Side-chain swaps in a minibinder against a SnoaL-like domain-containing protein

An arginine on a loop of the target, a SnoaL-like domain-containing protein from Hyphomicrobiales, stood out in a site rich in nonpolar and aromatic side chains. A 63-residue minibinder was varied against this site. All structures were computed, and every statement about binding is a prediction drawn from those models, not a measurement.

Target sequence: MRATDEILQRFALRQTAERYAVAVDRGDGALFAAQFTPDGELVAPRGVFAGRDSLSTVPAMMRGLYEKTFHAVLTQVAEIEGDEATAETYCIARHLYRDGEQRRMCYEMTIRYQDRFARLGGAWLFARRELIVDAAYRFLIEDAR

Starting binder, the first running best: MKEKQKFASFRDMIKAMVNDPDYNTDDAPDELVEFLKSLRKSGLTTEERMERLMKKAPQGLYV

The first variant combined two binder loop swaps, Ala28Tyr and Ala57Thr. Ala28 had grazed target Arg46, while Ala57 had rested on target Leu65 and Tyr66. Predicted affinity diminished sharply versus the running best. Tyr28 lay against Arg46, but Thr57 made no lasting contact, and binder Pro58 lost its backbone hydrogen bond to target Tyr107. Neither swap could be blamed alone.

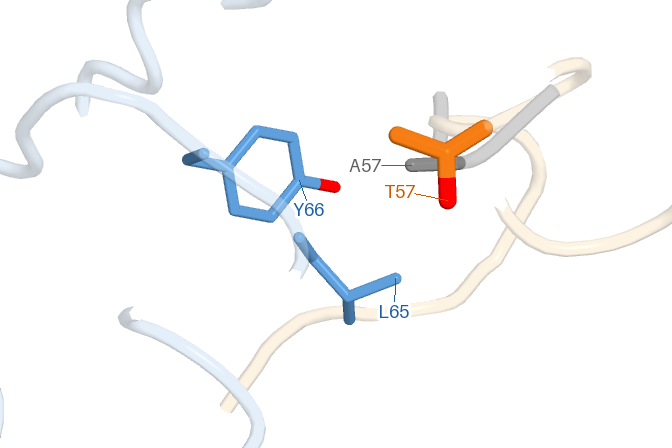
Binder Ala57Thr near target Leu65 and Tyr66, with the old side chain in gray, the new in orange and target residues in blue. These views use one predicted model apiece and draw its polar contacts as dashes; the text follows the consensus of the predictions, so the two can differ.

Lys4Tyr replaced a binder loop lysine that hydrogen-bonded to the backbone of target Ala44. Introducing it lowered predicted affinity. The ring settled on target Val43 and Val48, a nonpolar contact that apparently did not repay the lost bond.

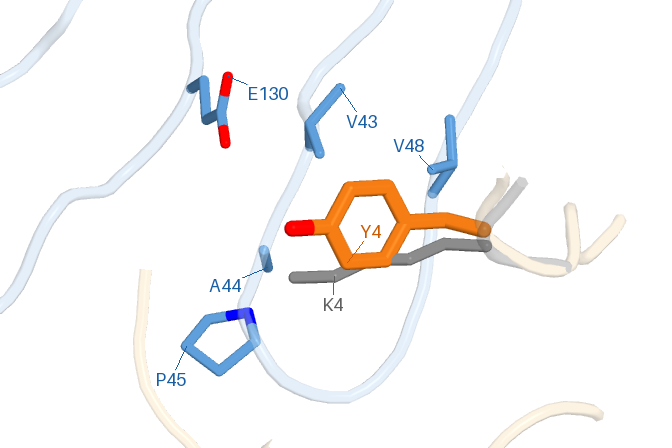
Binder Lys4Tyr near target Val43, Ala44, Pro45 and Val48.

Phe7Leu was paired with Met54Asn. Binder Phe7, in a loop, had lain on target Gly47 and made backbone hydrogen bonds to target Val48 and Ser54; Met54, in the third helix, had touched target Met61 and Leu65. This form was predicted to perform far worse than the running best. It could not be placed reliably on the target, so contacts offered no explanation.

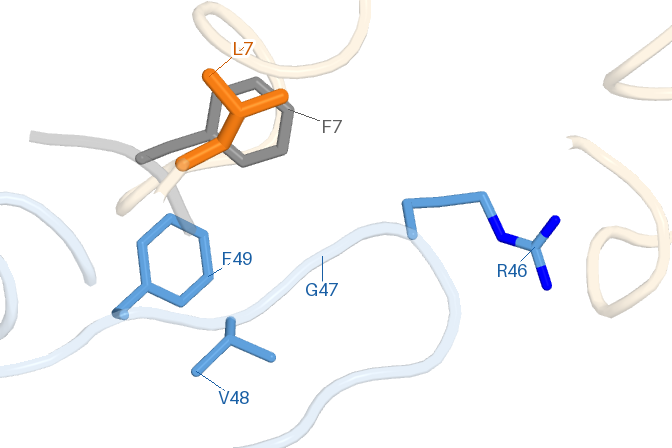
Binder Phe7Leu, overlaid on the earlier design's pose, near target Arg46, Gly47, Val48 and Phe49.

Ile14Leu and Tyr23Arg changed a first-helix residue that brushed target Met61 and a loop tyrosine hydrogen-bonded to the backbone of target Arg46. Modelled affinity fell below that of the running best. Leu14 remained marginal, whereas Arg23 found no stable partner. The lost bond, or repulsion between the arginines, may have contributed.

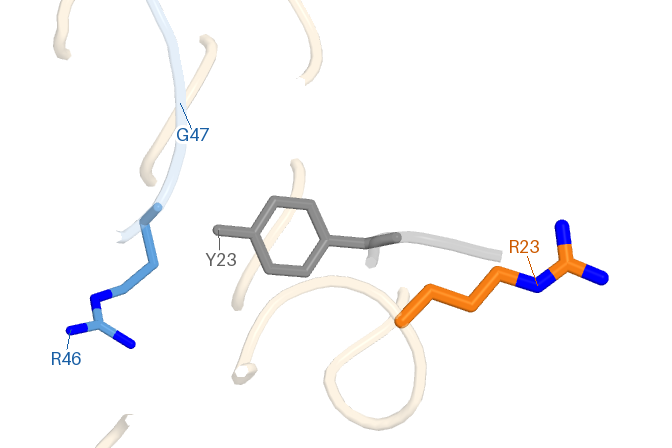
Binder Tyr23Arg near target Arg46 and Gly47.

Ala57Tyr enlarged the binder alanine that sat on target Leu65 and Tyr66. The swap left predicted affinity about the same and was not kept. Tyr57 disengaged, but binder Pro58 moved its backbone hydrogen bond to Tyr66, and binder Gln59 met target Tyr107. The loop seemed able to compensate, suggesting that losing Ala57's contacts did not by itself explain the first variant.

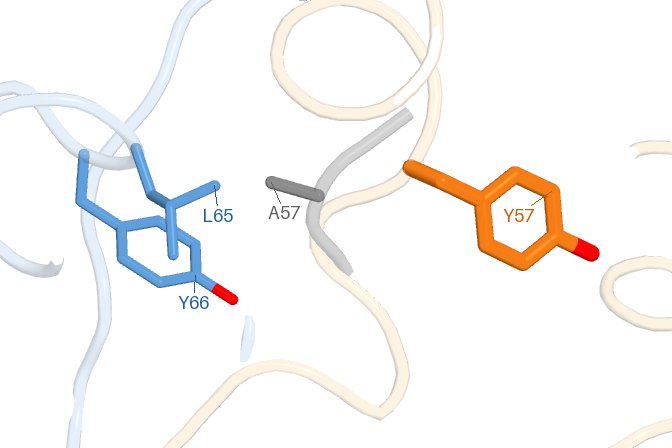
Binder Ala57Tyr near target Leu65 and Tyr66.

Phe7Arg put a charged side chain in place of the binder ring over target Gly47. This form fared far worse than the running best in the prediction, and no dependable pose emerged. A flat ring can lie close against glycine, and this one may have steadied the neighbouring backbone bonds as a flexible arginine could not.

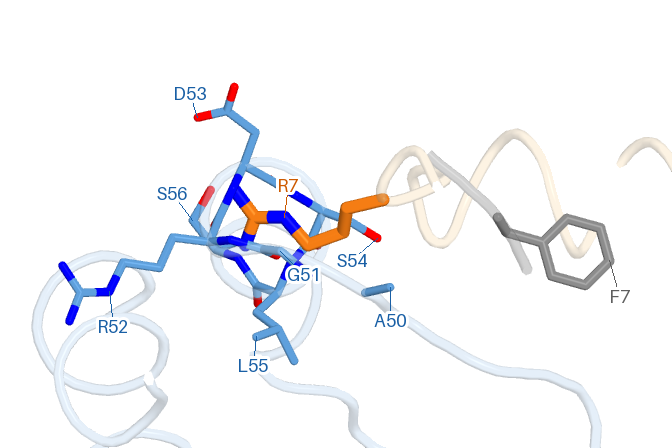
Binder Phe7Arg, overlaid on the earlier design's pose, near target Ala50 through Ser56.

Gln59Glu and Gly60Tyr altered the binder's C-terminal loop, where Gln59 had skimmed target Arg138 and Gly60 had skimmed target Arg46 and Tyr107. Predicted affinity improved, and both swaps entered the running best. Glu59 formed a salt bridge with Arg138 and leaned on Tyr107, while Tyr60 only grazed Arg46. Binder Arg11 and Ile14 also closed on target Met61. The charge pair was a plausible cause, although neither swap was tested alone.

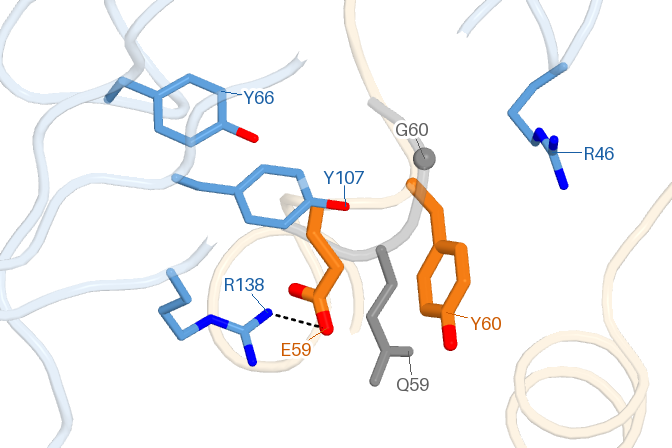
Binder Gln59Glu and Gly60Tyr near target Arg46, Tyr66, Tyr107 and Arg138.

Phe7Trp and Ala8Ile enlarged the ring over target Gly47 and its neighbour, both hydrogen-bonded through their backbones to target Ser54. Introducing them greatly lowered predicted affinity. Trp7 kept the old contacts and added target Phe49, but Ile8 lost its bond, and binder Met13 left Gly47. Bulk at either position may have crowded this closely fitted segment.

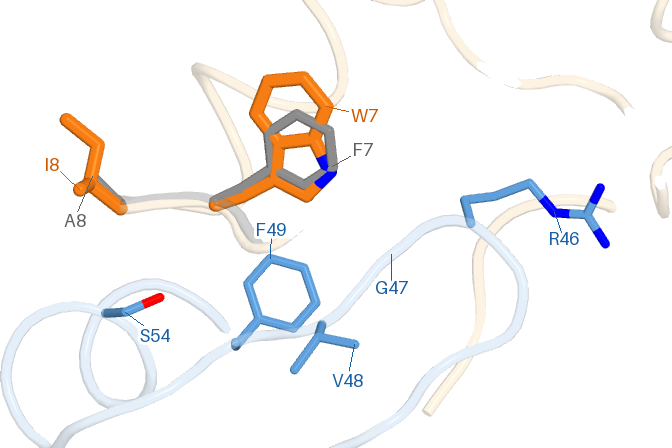
Binder Phe7Trp and Ala8Ile near target Gly47, Val48, Phe49 and Ser54.

Tyr62Pro removed a binder loop ring nestled among target Pro45, Met109, Leu131 and Val133. The proline form was computed to bind less well than the running best. It kept Met109 but otherwise shifted to target Tyr66, His95 and Tyr107, probably being too short to fill the nonpolar space the tyrosine had reached.

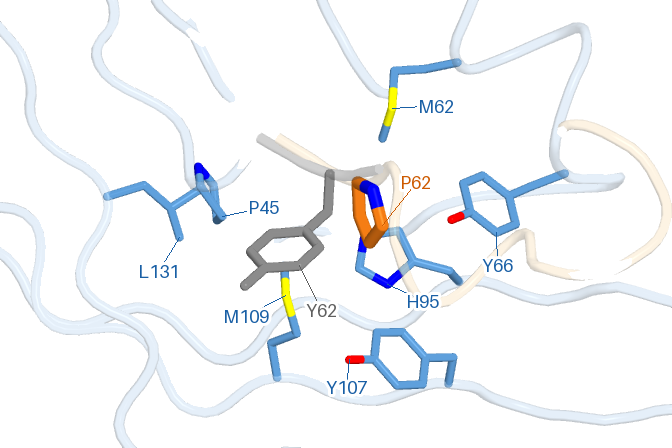
Binder Tyr62Pro near target Pro45, Tyr66, His95, Tyr107, Met109 and Leu131.

Ala28Ser added a hydroxyl to the binder alanine at the edge of target Arg46. Predicted affinity was roughly retained, and the running best stood. Ser28 hydrogen-bonded to Arg46, as did the backbones of binder Asp27 and Tyr60. Such bonds may have done little more than replace those to water.

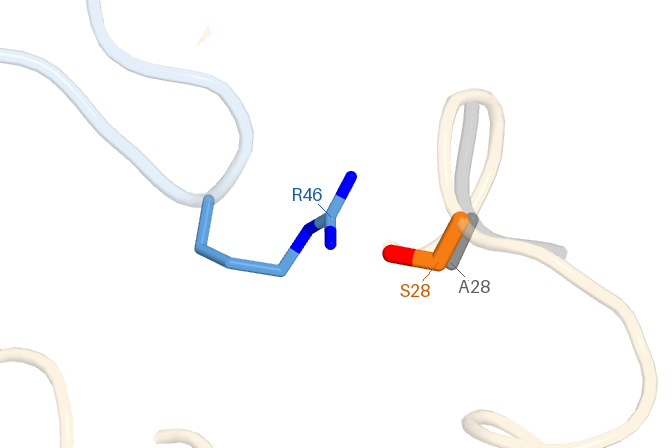
Binder Ala28Ser near target Arg46.

Phe10Met came with Asn24Asp. Phe10, in the binder's first helix, had nested among target Phe49, Val58, Met61, Met62 and Leu65; loop residue Asn24 had no regular partner. The pair kept modelled affinity about level and was not adopted. Met10 held Phe49 and both target methionines, Asp24 stayed free, and binder Lys6 gained target Ala50. A long, pliable nonpolar chain seemed an adequate substitute for the ring.

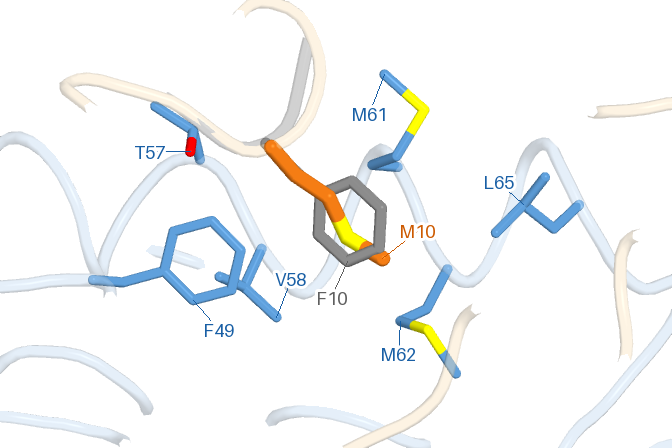
Binder Phe10Met near target Phe49, Val58, Met61, Met62 and Leu65.

Pro58Arg and Tyr60Asp placed charges in the binder's C-terminal loop, where Pro58 had lain on target Tyr66 and Tyr60 had brushed target Arg46. This form was predicted to perform worse than the running best. Arg58 kept Tyr66, reached target Tyr97 and hydrogen-bonded to the backbone of target Leu65, while Asp60 stayed peripheral. Binder Ile14 left target Met61. The contacts did not clearly explain the decline; losing proline's rigidity was one possibility.

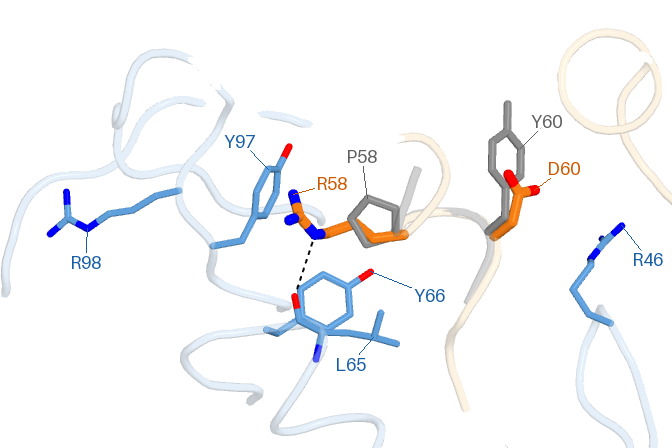
Binder Pro58Arg and Tyr60Asp near target Arg46, Leu65, Tyr66 and Tyr97.

Asp30Pro changed a residue in the binder's second helix that had no persistent target contact. Predicted affinity was essentially unchanged, and the swap was dropped. The proline also stayed off the interface, which probably explained the indifference.

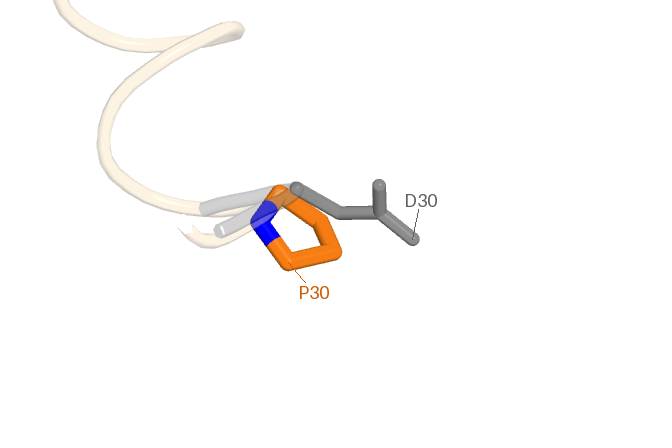
Binder Asp30Pro, with no target residue close enough to be drawn.

Thr45Ser trimmed a methyl group from a binder loop away from the target. It preserved expected affinity and was not carried forward. Serine likewise found no target partner.

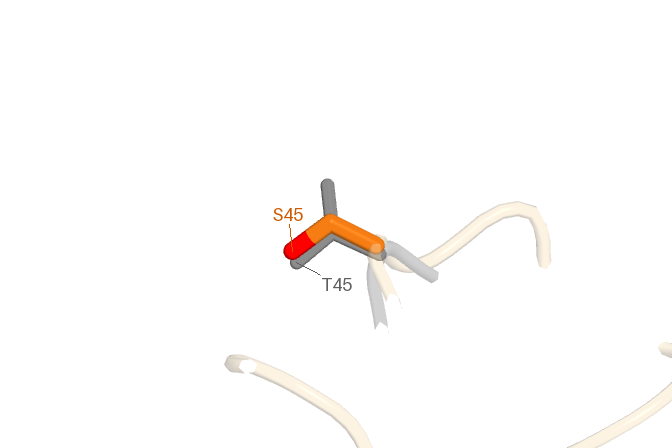
Binder Thr45Ser, with no target residue within drawing range.

Met54Lys introduced a charge where the binder's third helix met target Leu65. The lysine form was predicted to be on a par with the running best, which remained in place. Lys54 still touched Leu65, presumably using its hydrocarbon stem much as methionine had.

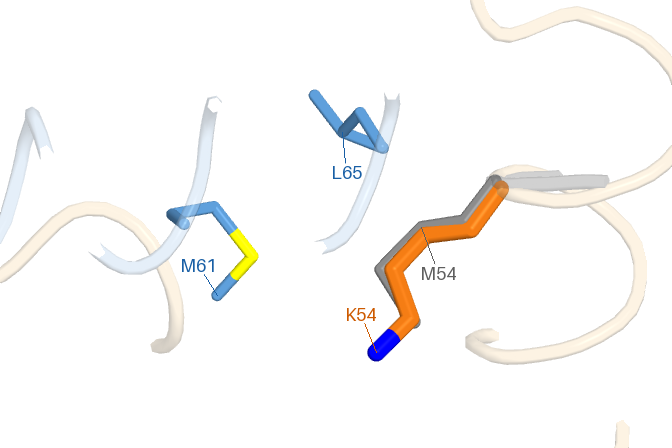
Binder Met54Lys near target Met61 and Leu65.

Phe10Leu and Leu61Val shrank the binder ring lodged between target Phe49 and the Met61 helix, and a loop leucine resting on target Leu65. Computed affinity diminished. Leu10 lost target Val58 and Leu65, while Val61 kept Leu65 and made a backbone hydrogen bond to target Tyr66. Met10 had shed the same contacts without evident cost, so the cause may have been leucine's branched shape, the shorter Val61, or binder Ile14 parting from target Met61.

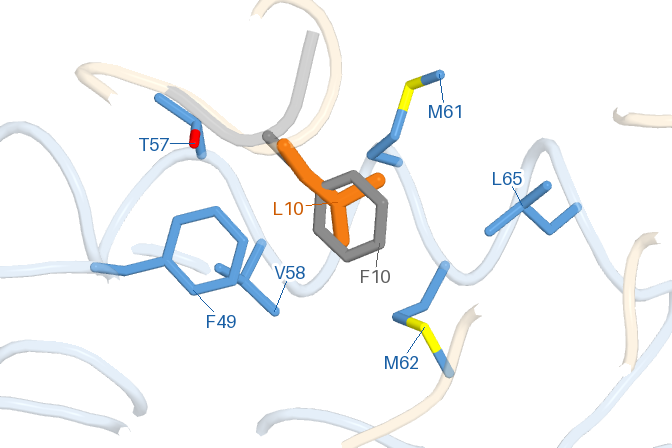
Binder Phe10Leu near target Phe49, Val58, Met61, Met62 and Leu65.

Ala28Gln lengthened the binder loop residue that just reached target Arg46. Introducing it raised predicted affinity, giving a new running best. Gln28 lay along Arg46 and hydrogen-bonded both to it and to the backbone of target Pro45, and binder Tyr60 also settled on Arg46. Binder Lys4 traded its hydrogen bond for packing against target Ala44 and Pro45. Glutamine apparently offered a reach that serine lacked, with an amide able to donate and accept bonds.

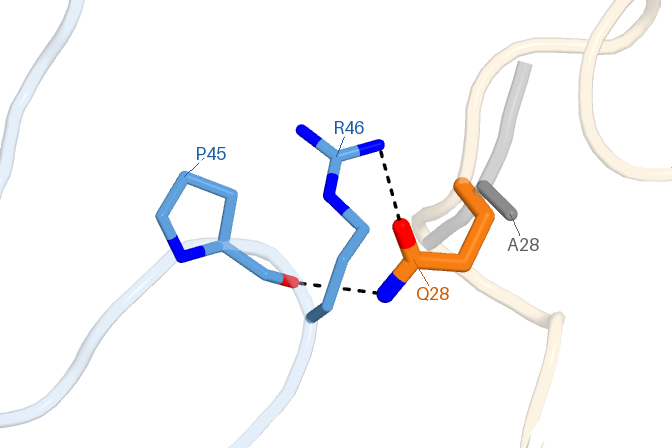
Binder Ala28Gln near target Pro45 and Arg46.

Asp12Ala was combined with Tyr62Pro. Asp12, in the binder's first helix, had no regular target contact, while Tyr62 lay among target Pro45, His95, Met109, Leu131 and Val133. This form did worse than the running best in the prediction. Ala12 stayed unengaged, and Pro62 again shifted toward target Tyr66 and Tyr107. Given the earlier single swap, the proline was the likelier cause.

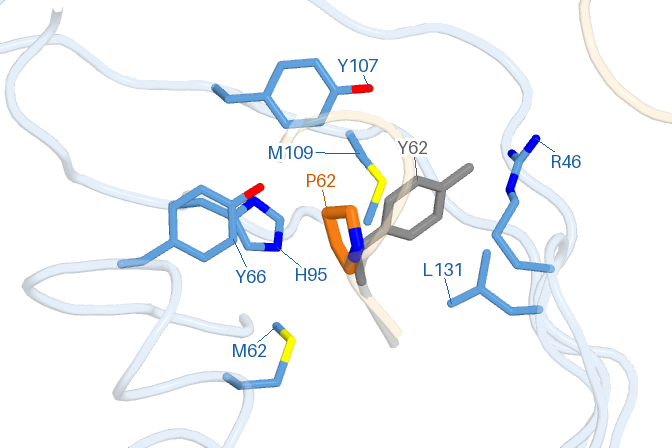
Binder Tyr62Pro near target Tyr66, His95, Tyr107, Met109 and Leu131.

The overall best design carried Ala28Gln, Gln59Glu and Gly60Tyr. Its interface was modelled with confidence, and it was predicted to bind far better than the start.

Final binder: MKEKQKFASFRDMIKAMVNDPDYNTDDQPDELVEFLKSLRKSGLTTEERMERLMKKAPEYLYV

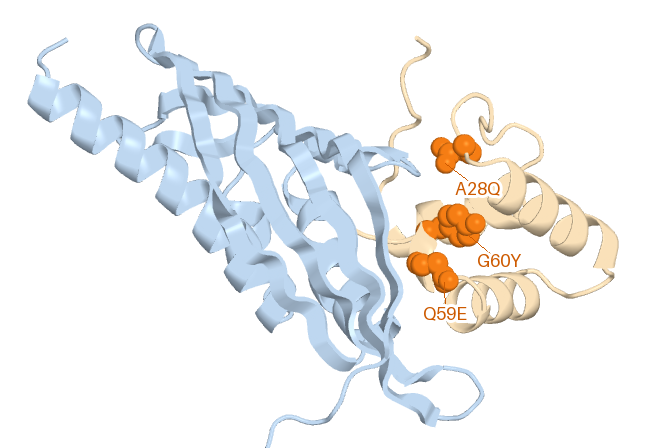
The final complex, with the target in pale blue, the binder in pale orange and the Ala28Gln, Gln59Glu and Gly60Tyr side chains as orange spheres.

Overall, the predictions favored nonpolar anchors bordered by well-placed polar groups. They favored binder Phe7 over target Gly47, with backbone bonds to target Val48 and Ser54 intact; a large nonpolar residue at binder position 10, phenylalanine or perhaps methionine, against target Phe49, Met61 and Met62; and binder Tyr62 reaching target Met109, Leu131 and Val133. Binder Val63 also sat among nonpolar target residues but was never varied. Around these anchors, they favored binder Gln28 against target Pro45 and Arg46, and binder Glu59, accompanied by Tyr60, opposite target Arg138. Binder positions 30, 45, 54 and 57 tolerated the single swaps tried. The predictions argued against arginine at binder position 7, tyrosine at 4 and proline at 62. Less certainly, since these came in pairs, they argued against resizing Phe7, enlarging Ala8, or giving up Tyr23 or Pro58.